Biochemist: The target is a TerB family tellurite resistance protein from a Euryarchaeota archaeon.

Target sequence: MVFNPERSKYLYYMTVETALDDEIITGDESQILSILAKSLDVDEATQKEIINSLKGDGSNYSFDYDLVEKPGLGEASAYQSALIGALDDEVITEDEWALLDILRELMDIQPNEHSMIEQSIRSRIMNLGENENLMNRLDLFLSRGL

Starting minibinder sequence: QTEEEEFIKILEEMAKNFNFEDLFEFIEEYGGEEIEVPEELSTPEEQYDFFEEFAEENDGDGYFYLDLFLAYYRFANQ

Predicted complex (target, then binder):
Amino acid sequence: MVFNPERSKYLYYMTVETALDDEIITGDESQILSILAKSLDVDEATQKEIINSLKGDGSNYSFDYDLVEKPGLGEASAYQSALIGALDDEVITEDEWALLDILRELMDIQPNEHSMIEQSIRSRIMNLGENENLMNRLDLFLSRGL
Amino acid sequence: QTEEEEFIKILEEMAKNFNFEDLFEFIEEYGGEEIEVPEELSTPEEQYDFFEEFAEENDGDGYFYLDLFLAYYRFANQ
């Protein structure tokens, strides 16, 4: 459930900005951005507007920082979804870590919370023996209401 | 926005007297599902793992319960 669409757009915006600071959005970064947009319910039109704004090709995006500054409910599961995507190749790249770092900062995820999330994901990978099962669970989560 | 703010205020008030069983009762009331509470979830890691497994068993809608757990835990530890 997305309670604050402006917060969701802000999170996506800041994550794309970080990806562009590393010059080119890599395939691994693009996967994380896609998962984040789906998890936060940021539609394709809004995604394109944000990307164009950050590249200087569109209208400037602005936020009411009093409304978007505080973490909302549902952000830990969005972070978990992004982390699952990064673990899809079994190794998290430096570009992927940069995106995860900004998400943890914005979402106020503490190191012990990250440890809990990562440990749970890795334990399930070891128990299931395949990353495909995690991606299927992620797809189910993002579809909602199956 | 006001719905989320009211929901978060309820969780914050409950967390003043942190009680893991109270969180389960709140989740059951919200979701309309009975939750079988394990008696020996003593660490935050064990508690997180329980909600992750519960989320999977409830067709992905249960990831909302992980978010509720973390929010409750944060309020209780602030």

Structural biologist: Every structure and binding outcome here is a prediction, with no experimental measurement behind it.

Biochemist: What happens in the first trial, with E52R and L68N in the binder?

Structural biologist: Predicted binding is weaker. E52, in helix 3, forms a salt bridge with target R124 and a hydrogen bond with target Q80, while L68 grazes target L73. The variant has no reliable pose, but arginine facing R124 may replace attraction with repulsion.

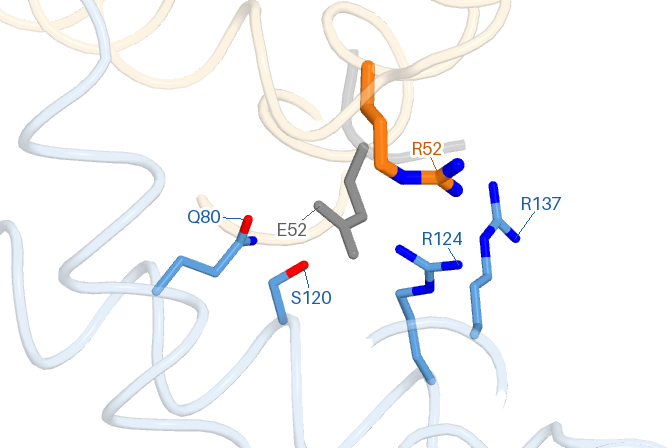
Binder substitution E52R near target Q80, S120, R124 and R137, with the old side chain gray, the new one orange and target residues blue. Only one of the repeated predictions is pictured each time, with dashes for its possible hydrogen bonds; the discussion ignores those that don't recur across predictions.

Biochemist: What about E52D, G60I, Y63Q and D67Y together?

Structural biologist: They are predicted to impair binding, leaving the pose uncertain. In helix 4, Y63 rests against target S77 and F141, and D67 hydrogen-bonds to S77's backbone and side chain. A bulky tyrosine may fit poorly there, though the shorter acid at 52 or the lost loop glycine could also matter.

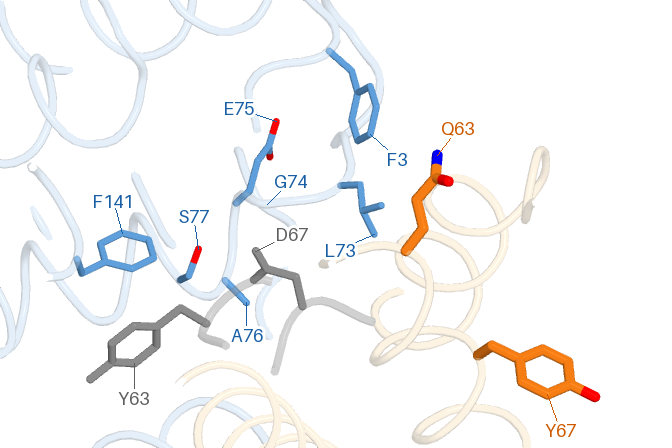
D67Y and Y63Q laid onto the earlier pose, near target G74, S77 and F141.

Biochemist: And E53F with D59N?

Structural biologist: This variant is predicted to bind worse and has no dependable placement. E53 only brushes target R124, and D59 sits in a loop with no lasting target contact, so the contacts explain little.

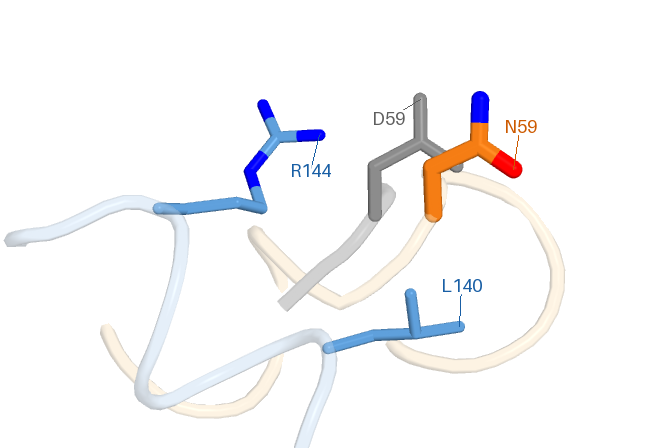
D59N with target L140 and R144.

Biochemist: How do L70I and A71M, both in helix 4, fare?

Structural biologist: Predicted affinity is higher, and this becomes the incumbent, the design to beat. Both original residues hardly reach the target. Now I70 packs against target A76 and E113, and M71 against target L73, although binder R74 stops packing on E113. The branched isoleucine and longer methionine probably fill space better, but I cannot divide the credit.

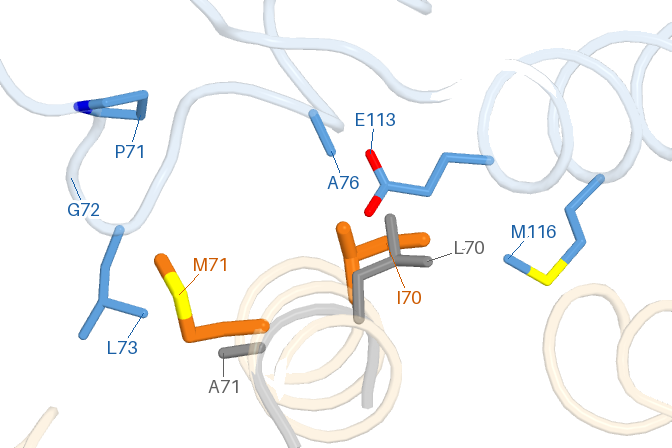
L70I and A71M near target L73, A76, E113 and M116.

Biochemist: What do D49K and E53S do to that incumbent?

Structural biologist: Predicted binding is much weaker, with no trustworthy pose. D49 in helix 3 hydrogen-bonds to target S120, whereas E53 has no stable contact. Lysine may disrupt that bond, and the pair makes the helix less acidic near target R124.

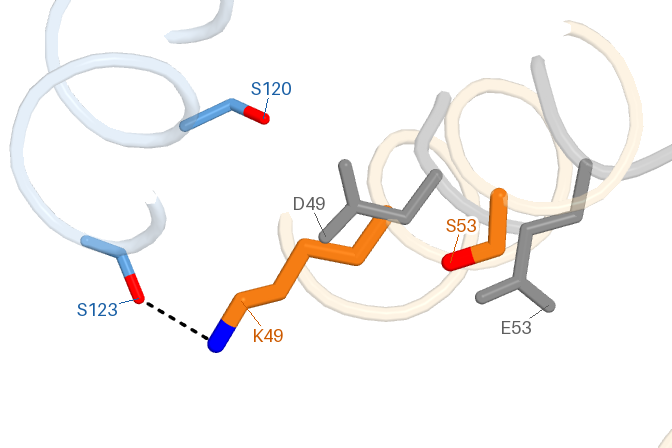
D49K and E53S beside target S120 and S123.

Biochemist: Next, L11Y, Y30Q, E45F and F69L?

Structural biologist: The combination is predicted to be very damaging, and the pose is unresolved. E45 lies against target M116 and Q119, and F69 skims M116. L11 and Y30 make no consistent target contact, so trouble could arise at the interface or within the binder's fold.

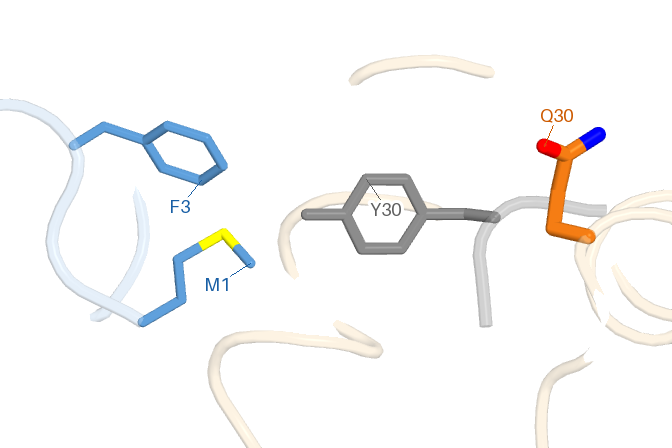
Y30Q laid onto the earlier pose, near target M1 and F3.

Biochemist: What comes of N19S, Y48L and E52L?

Structural biologist: They are predicted to improve binding and are carried forward. L48 retains the tyrosine's packing against target M116 and S120, but loses Q80 and I117. L52 gives up the glutamate's hydrogen bonds and its salt bridge to target R124, while loop residue 19 stays off the interface. Elsewhere, binder L66 gains target A76 and Q80, and L11 gains target L73, as some packing on target F3 and S77 disappears. Perhaps the leucines let helix 4 settle differently.

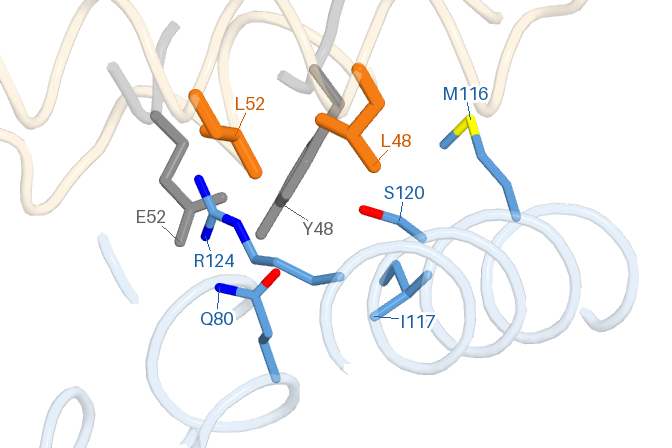
Y48L and E52L near target Q80, M116, S120 and R124.

Biochemist: And D61T with F64M?

Structural biologist: Predicted affinity is far lower, and no clear pose emerges. F64 in helix 4 presses against target L73, and flexible methionine may be a poor replacement for its flat ring. D61 has no regular target contact but could support the loop before that helix.

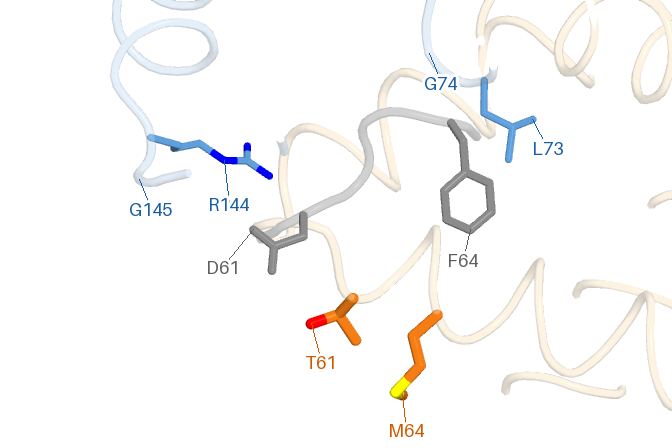
F64M and D61T laid onto the earlier pose, near target L73, G74 and R144.

Biochemist: What if two binder tyrosines change, with Y63D and Y73N?

Structural biologist: That design is predicted to bind much worse. Y63 covers target M1 and L73, and Y73 lies against target E113 and M116. Shrinking both may remove too much packing from this incumbent, but without a reliable pose I cannot blame either alone.

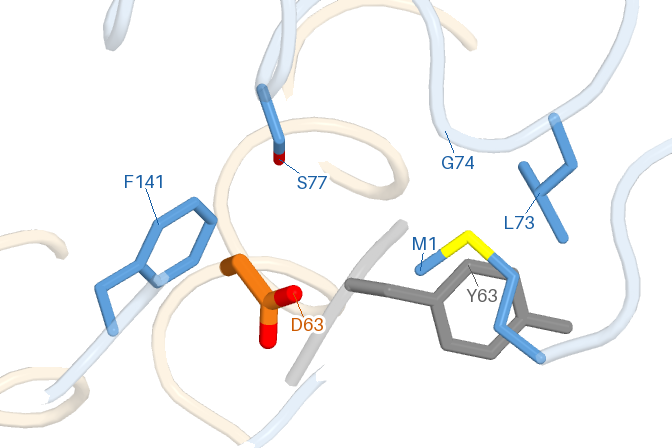
Y63D near target M1, L73 and S77.

Biochemist: How about the conservative set E4D, E45D and L48I?

Structural biologist: It is predicted to impair binding severely, leaving the placement in doubt. E4 in helix 1 hydrogen-bonds to the backbone of target L73. E45 and L48 both contact target M116, with Q119 and S120 alongside. Aspartate shortens the reach and isoleucine branches nearer the backbone, so similar chemistry may still fit differently.

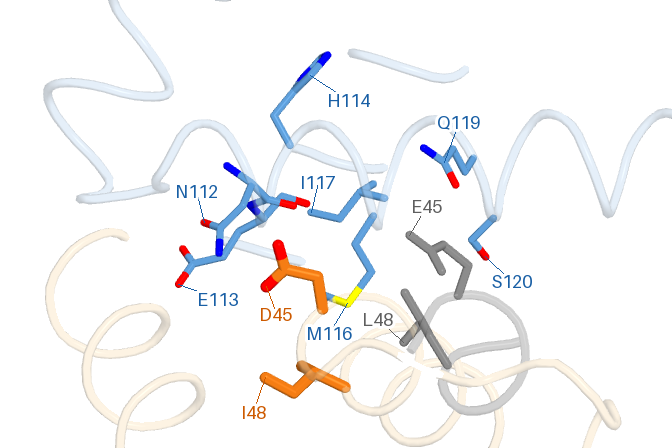
L48I and E45D laid onto the earlier pose, near target M116, Q119 and S120.

Biochemist: And Y63D paired with D49S?

Structural biologist: Predicted binding is weaker, in a different pose. S49 loses the aspartate's hydrogen bond and packing with target S120. D63 gives up target M1, instead contacting G72 and L73 and hydrogen-bonding to L73's backbone. The new bond apparently does not offset the losses.

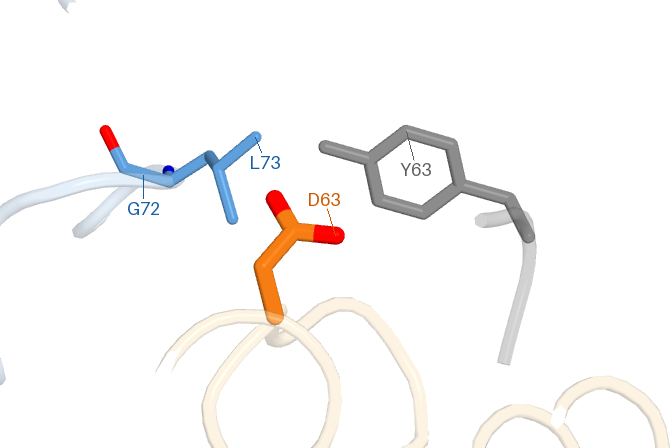
Y63D near target G72 and L73, with the old binder laid onto the new pose.

Biochemist: What does E4D do alongside D61N?

Structural biologist: Predicted affinity falls sharply, and the pose is unreliable. Aspartate may be too short for E4's bond to the target L73 backbone. However, loop residue D61 also changes, so the cause remains open.

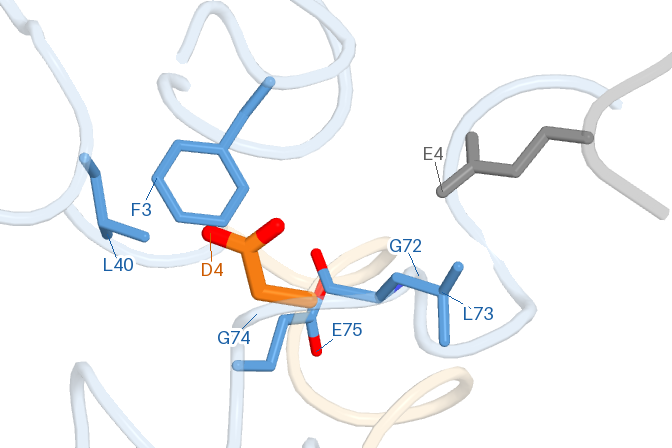
E4D laid onto the earlier pose, near target F3, G72 and L73.

Biochemist: What about F7V and Y63N?

Structural biologist: They are predicted to be tolerated, with binding about the same, so the incumbent stays. The pose differs, yet both smaller residues still pack against target L73, while position 63 loses target M1. Neither ring seems indispensable here.

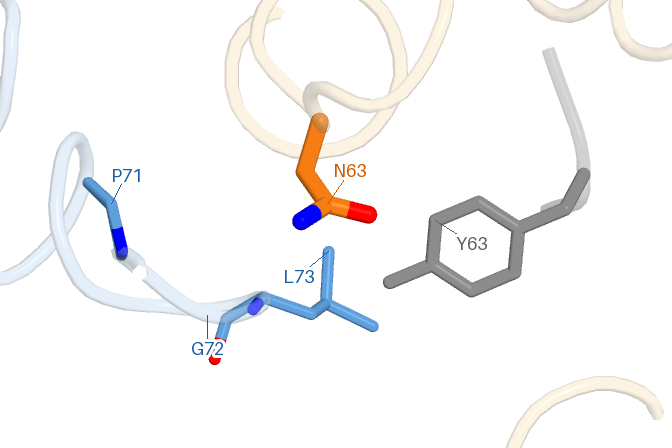
Y63N near target P71, G72 and L73, with the old binder laid onto the new pose.

Biochemist: And E45D with D67Q?

Structural biologist: The pair is predicted to be highly damaging, with no credible pose. D67 nestles against target L73, G74 and A76, accepting backbone hydrogen bonds from the latter two. A compact carboxylate probably suits this helix start better than longer, neutral glutamine. E45D may also cost packing on target M116 and Q119.

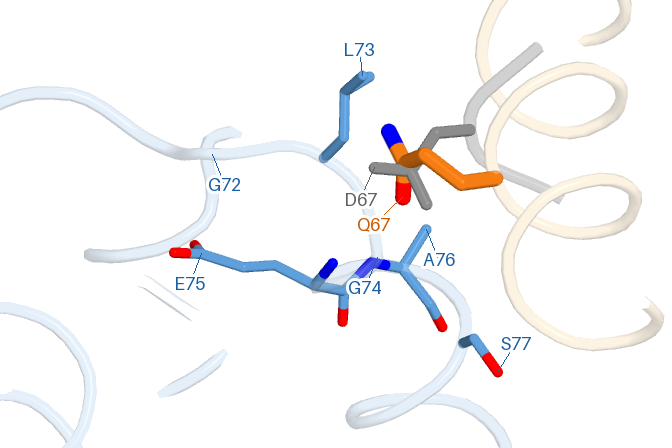
D67Q laid onto the earlier pose, near target G74, A76 and S77.

Biochemist: How does Y63D fare with E3L, F18P and F51L?

Structural biologist: Predicted binding is stronger, making this the incumbent. The pose shifts, and D63 trades the tyrosine's contacts with target M1 and L73 for packing on S77 and a salt bridge with R124. The other substituted residues have no persistent target contact before or after. Binder E4 and I8 gain target F3, and L52 gains target S120, while F7, I8 and L11 leave target L73. Given the earlier Y63D results, its value seems to depend on the accompanying substitutions and the pose.

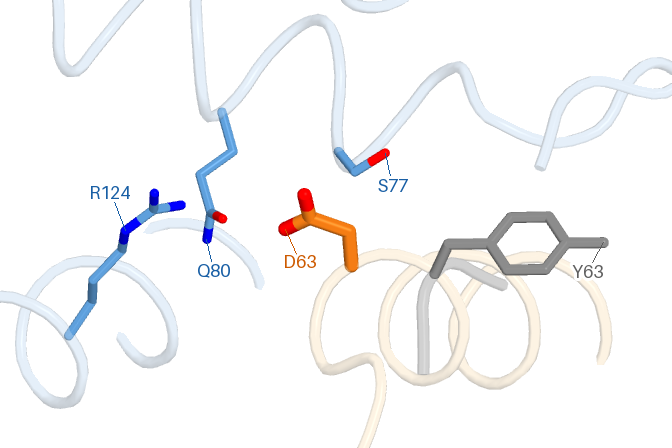
Y63D near target S77, Q80 and R124, with the old binder laid onto the new pose.

Biochemist: What happens with I8F, Y30V and D67Y?

Structural biologist: The variant is predicted to bind far worse and cannot be placed reliably. D67 now hydrogen-bonds to the backbone of target A76 and S77 and to S77's side chain, an arrangement tyrosine is unlikely to reproduce. Enlarging I8 could also crowd target F3 and P71, while Y30 merely grazes target M1.

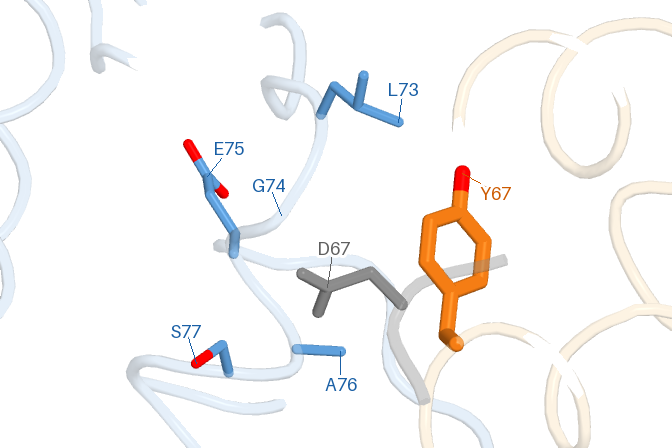
D67Y near target G74, A76 and S77.

Biochemist: And L48R with R74I?

Structural biologist: Predicted affinity is much lower, with the pose undetermined. Binder R74 forms a salt bridge with target E113 and hydrogen-bonds to the backbone of M107 and D108, which isoleucine's side chain cannot do. L48R also puts a charge where leucine meets hydrophobic target M116. Either could contribute.

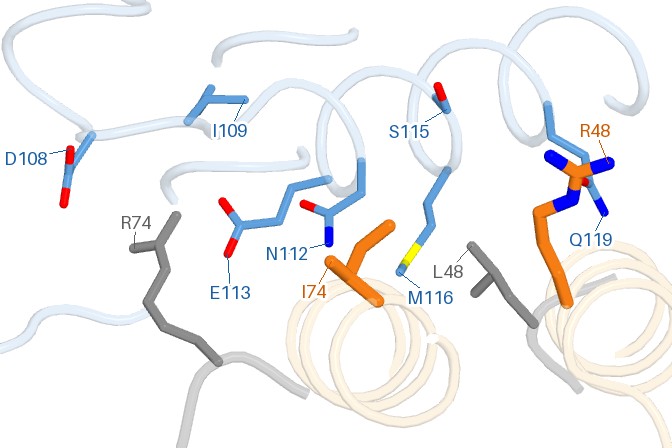
R74I and L48R laid onto the earlier pose, near target D108, E113 and M116.

Biochemist: What about E4K, I8A and D49I?

Structural biologist: These are predicted to impair binding greatly, and no convincing pose results. E4 and I8 both lean on target F3, with I8 also reaching P71, while D49 scarcely meets target Q119. Reversing a charge and trimming a hydrophobic side chain may loosen helix 1's hold.

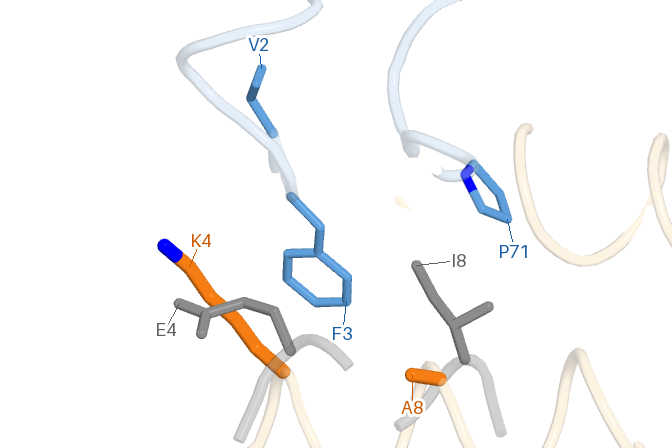
E4K and I8A laid onto the earlier pose, near target V2, F3 and P71.

Biochemist: And E12R with Y73N?

Structural biologist: They are predicted to be advantageous and are kept. Position 12 stays clear of the target. N73 retains packing on target M116 but loses the tyrosine's contacts with N112 and E113, including a hydrogen bond to N112. Meanwhile, binder L3 gains target F3, F7 regains target L73, and E4 recovers its bond to that residue's backbone, although I8 leaves F3 and D67 leaves L73. The benefit may come indirectly from this resettling.

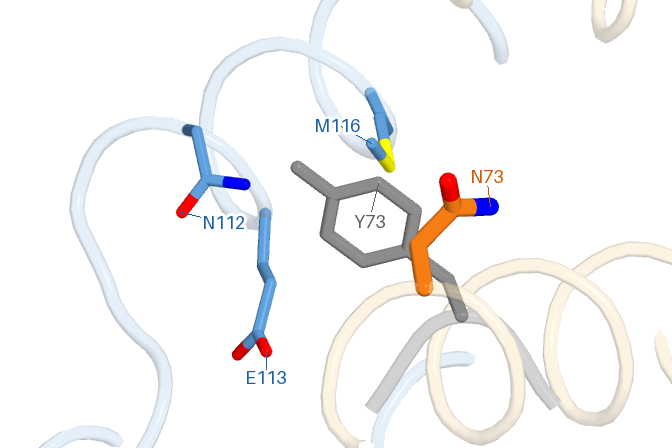
Y73N beside target N112, E113 and M116.

Biochemist: Which design is best overall?

Structural biologist: That last one, predicted to bind far better than the start, with a confidently modelled interface. It carries E3L, E12R, F18P, N19S, Y48L, F51L, E52L, Y63D, L70I, A71M and Y73N.

Final sequence: QTLEEEFIKILREMAKNPSFEDLFEFIEEYGGEEIEVPEELSTPEEQLDFLLEFAEENDGDGDFYLDLFIMYNRFANQ

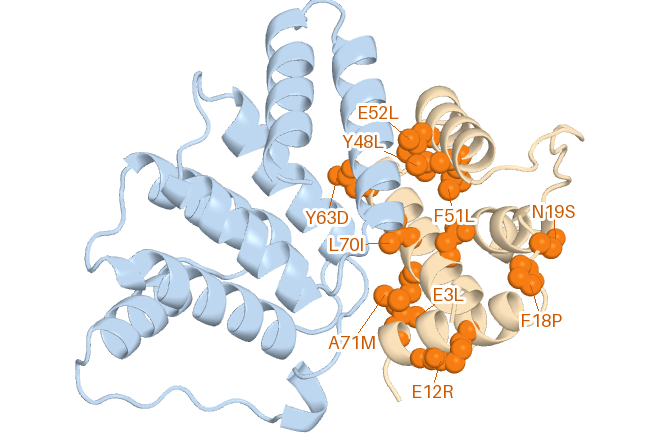
The whole final complex, with the target pale blue, the binder pale orange and side chains that differ from the start as orange spheres.

Biochemist: So what does this target want from a binder?

Structural biologist: The predictions favor hydrophobic packing on two patches, supported by well-placed charges. Binder L3, F7, I8, F64, L68 and M71 cover target F3 and L73. Binder L48, L52, L66, F69 and I70 cover the surface around target M116 and S120, with I70 also reaching A76 and I117, and N73 adding a small polar contact on M116.

For polar anchors, they favor aspartate at binder 67 against the backbone of target A76 and S77, arginine at 74 by target D108 and E113, and glutamate at 4 reaching the target L73 backbone. Aspartate at 63 suits target Q80 and R124 when the pose allows, while binder E45 and D49 hydrogen-bond to target Q119.

They disfavor designs that enlarge D67, remove R74, shorten E4 or E45, replace D49, or put positive charge at binder 4, 48 or 52. Every trial combines substitutions, so these preferences are inferences and no single substitution's effect is isolated.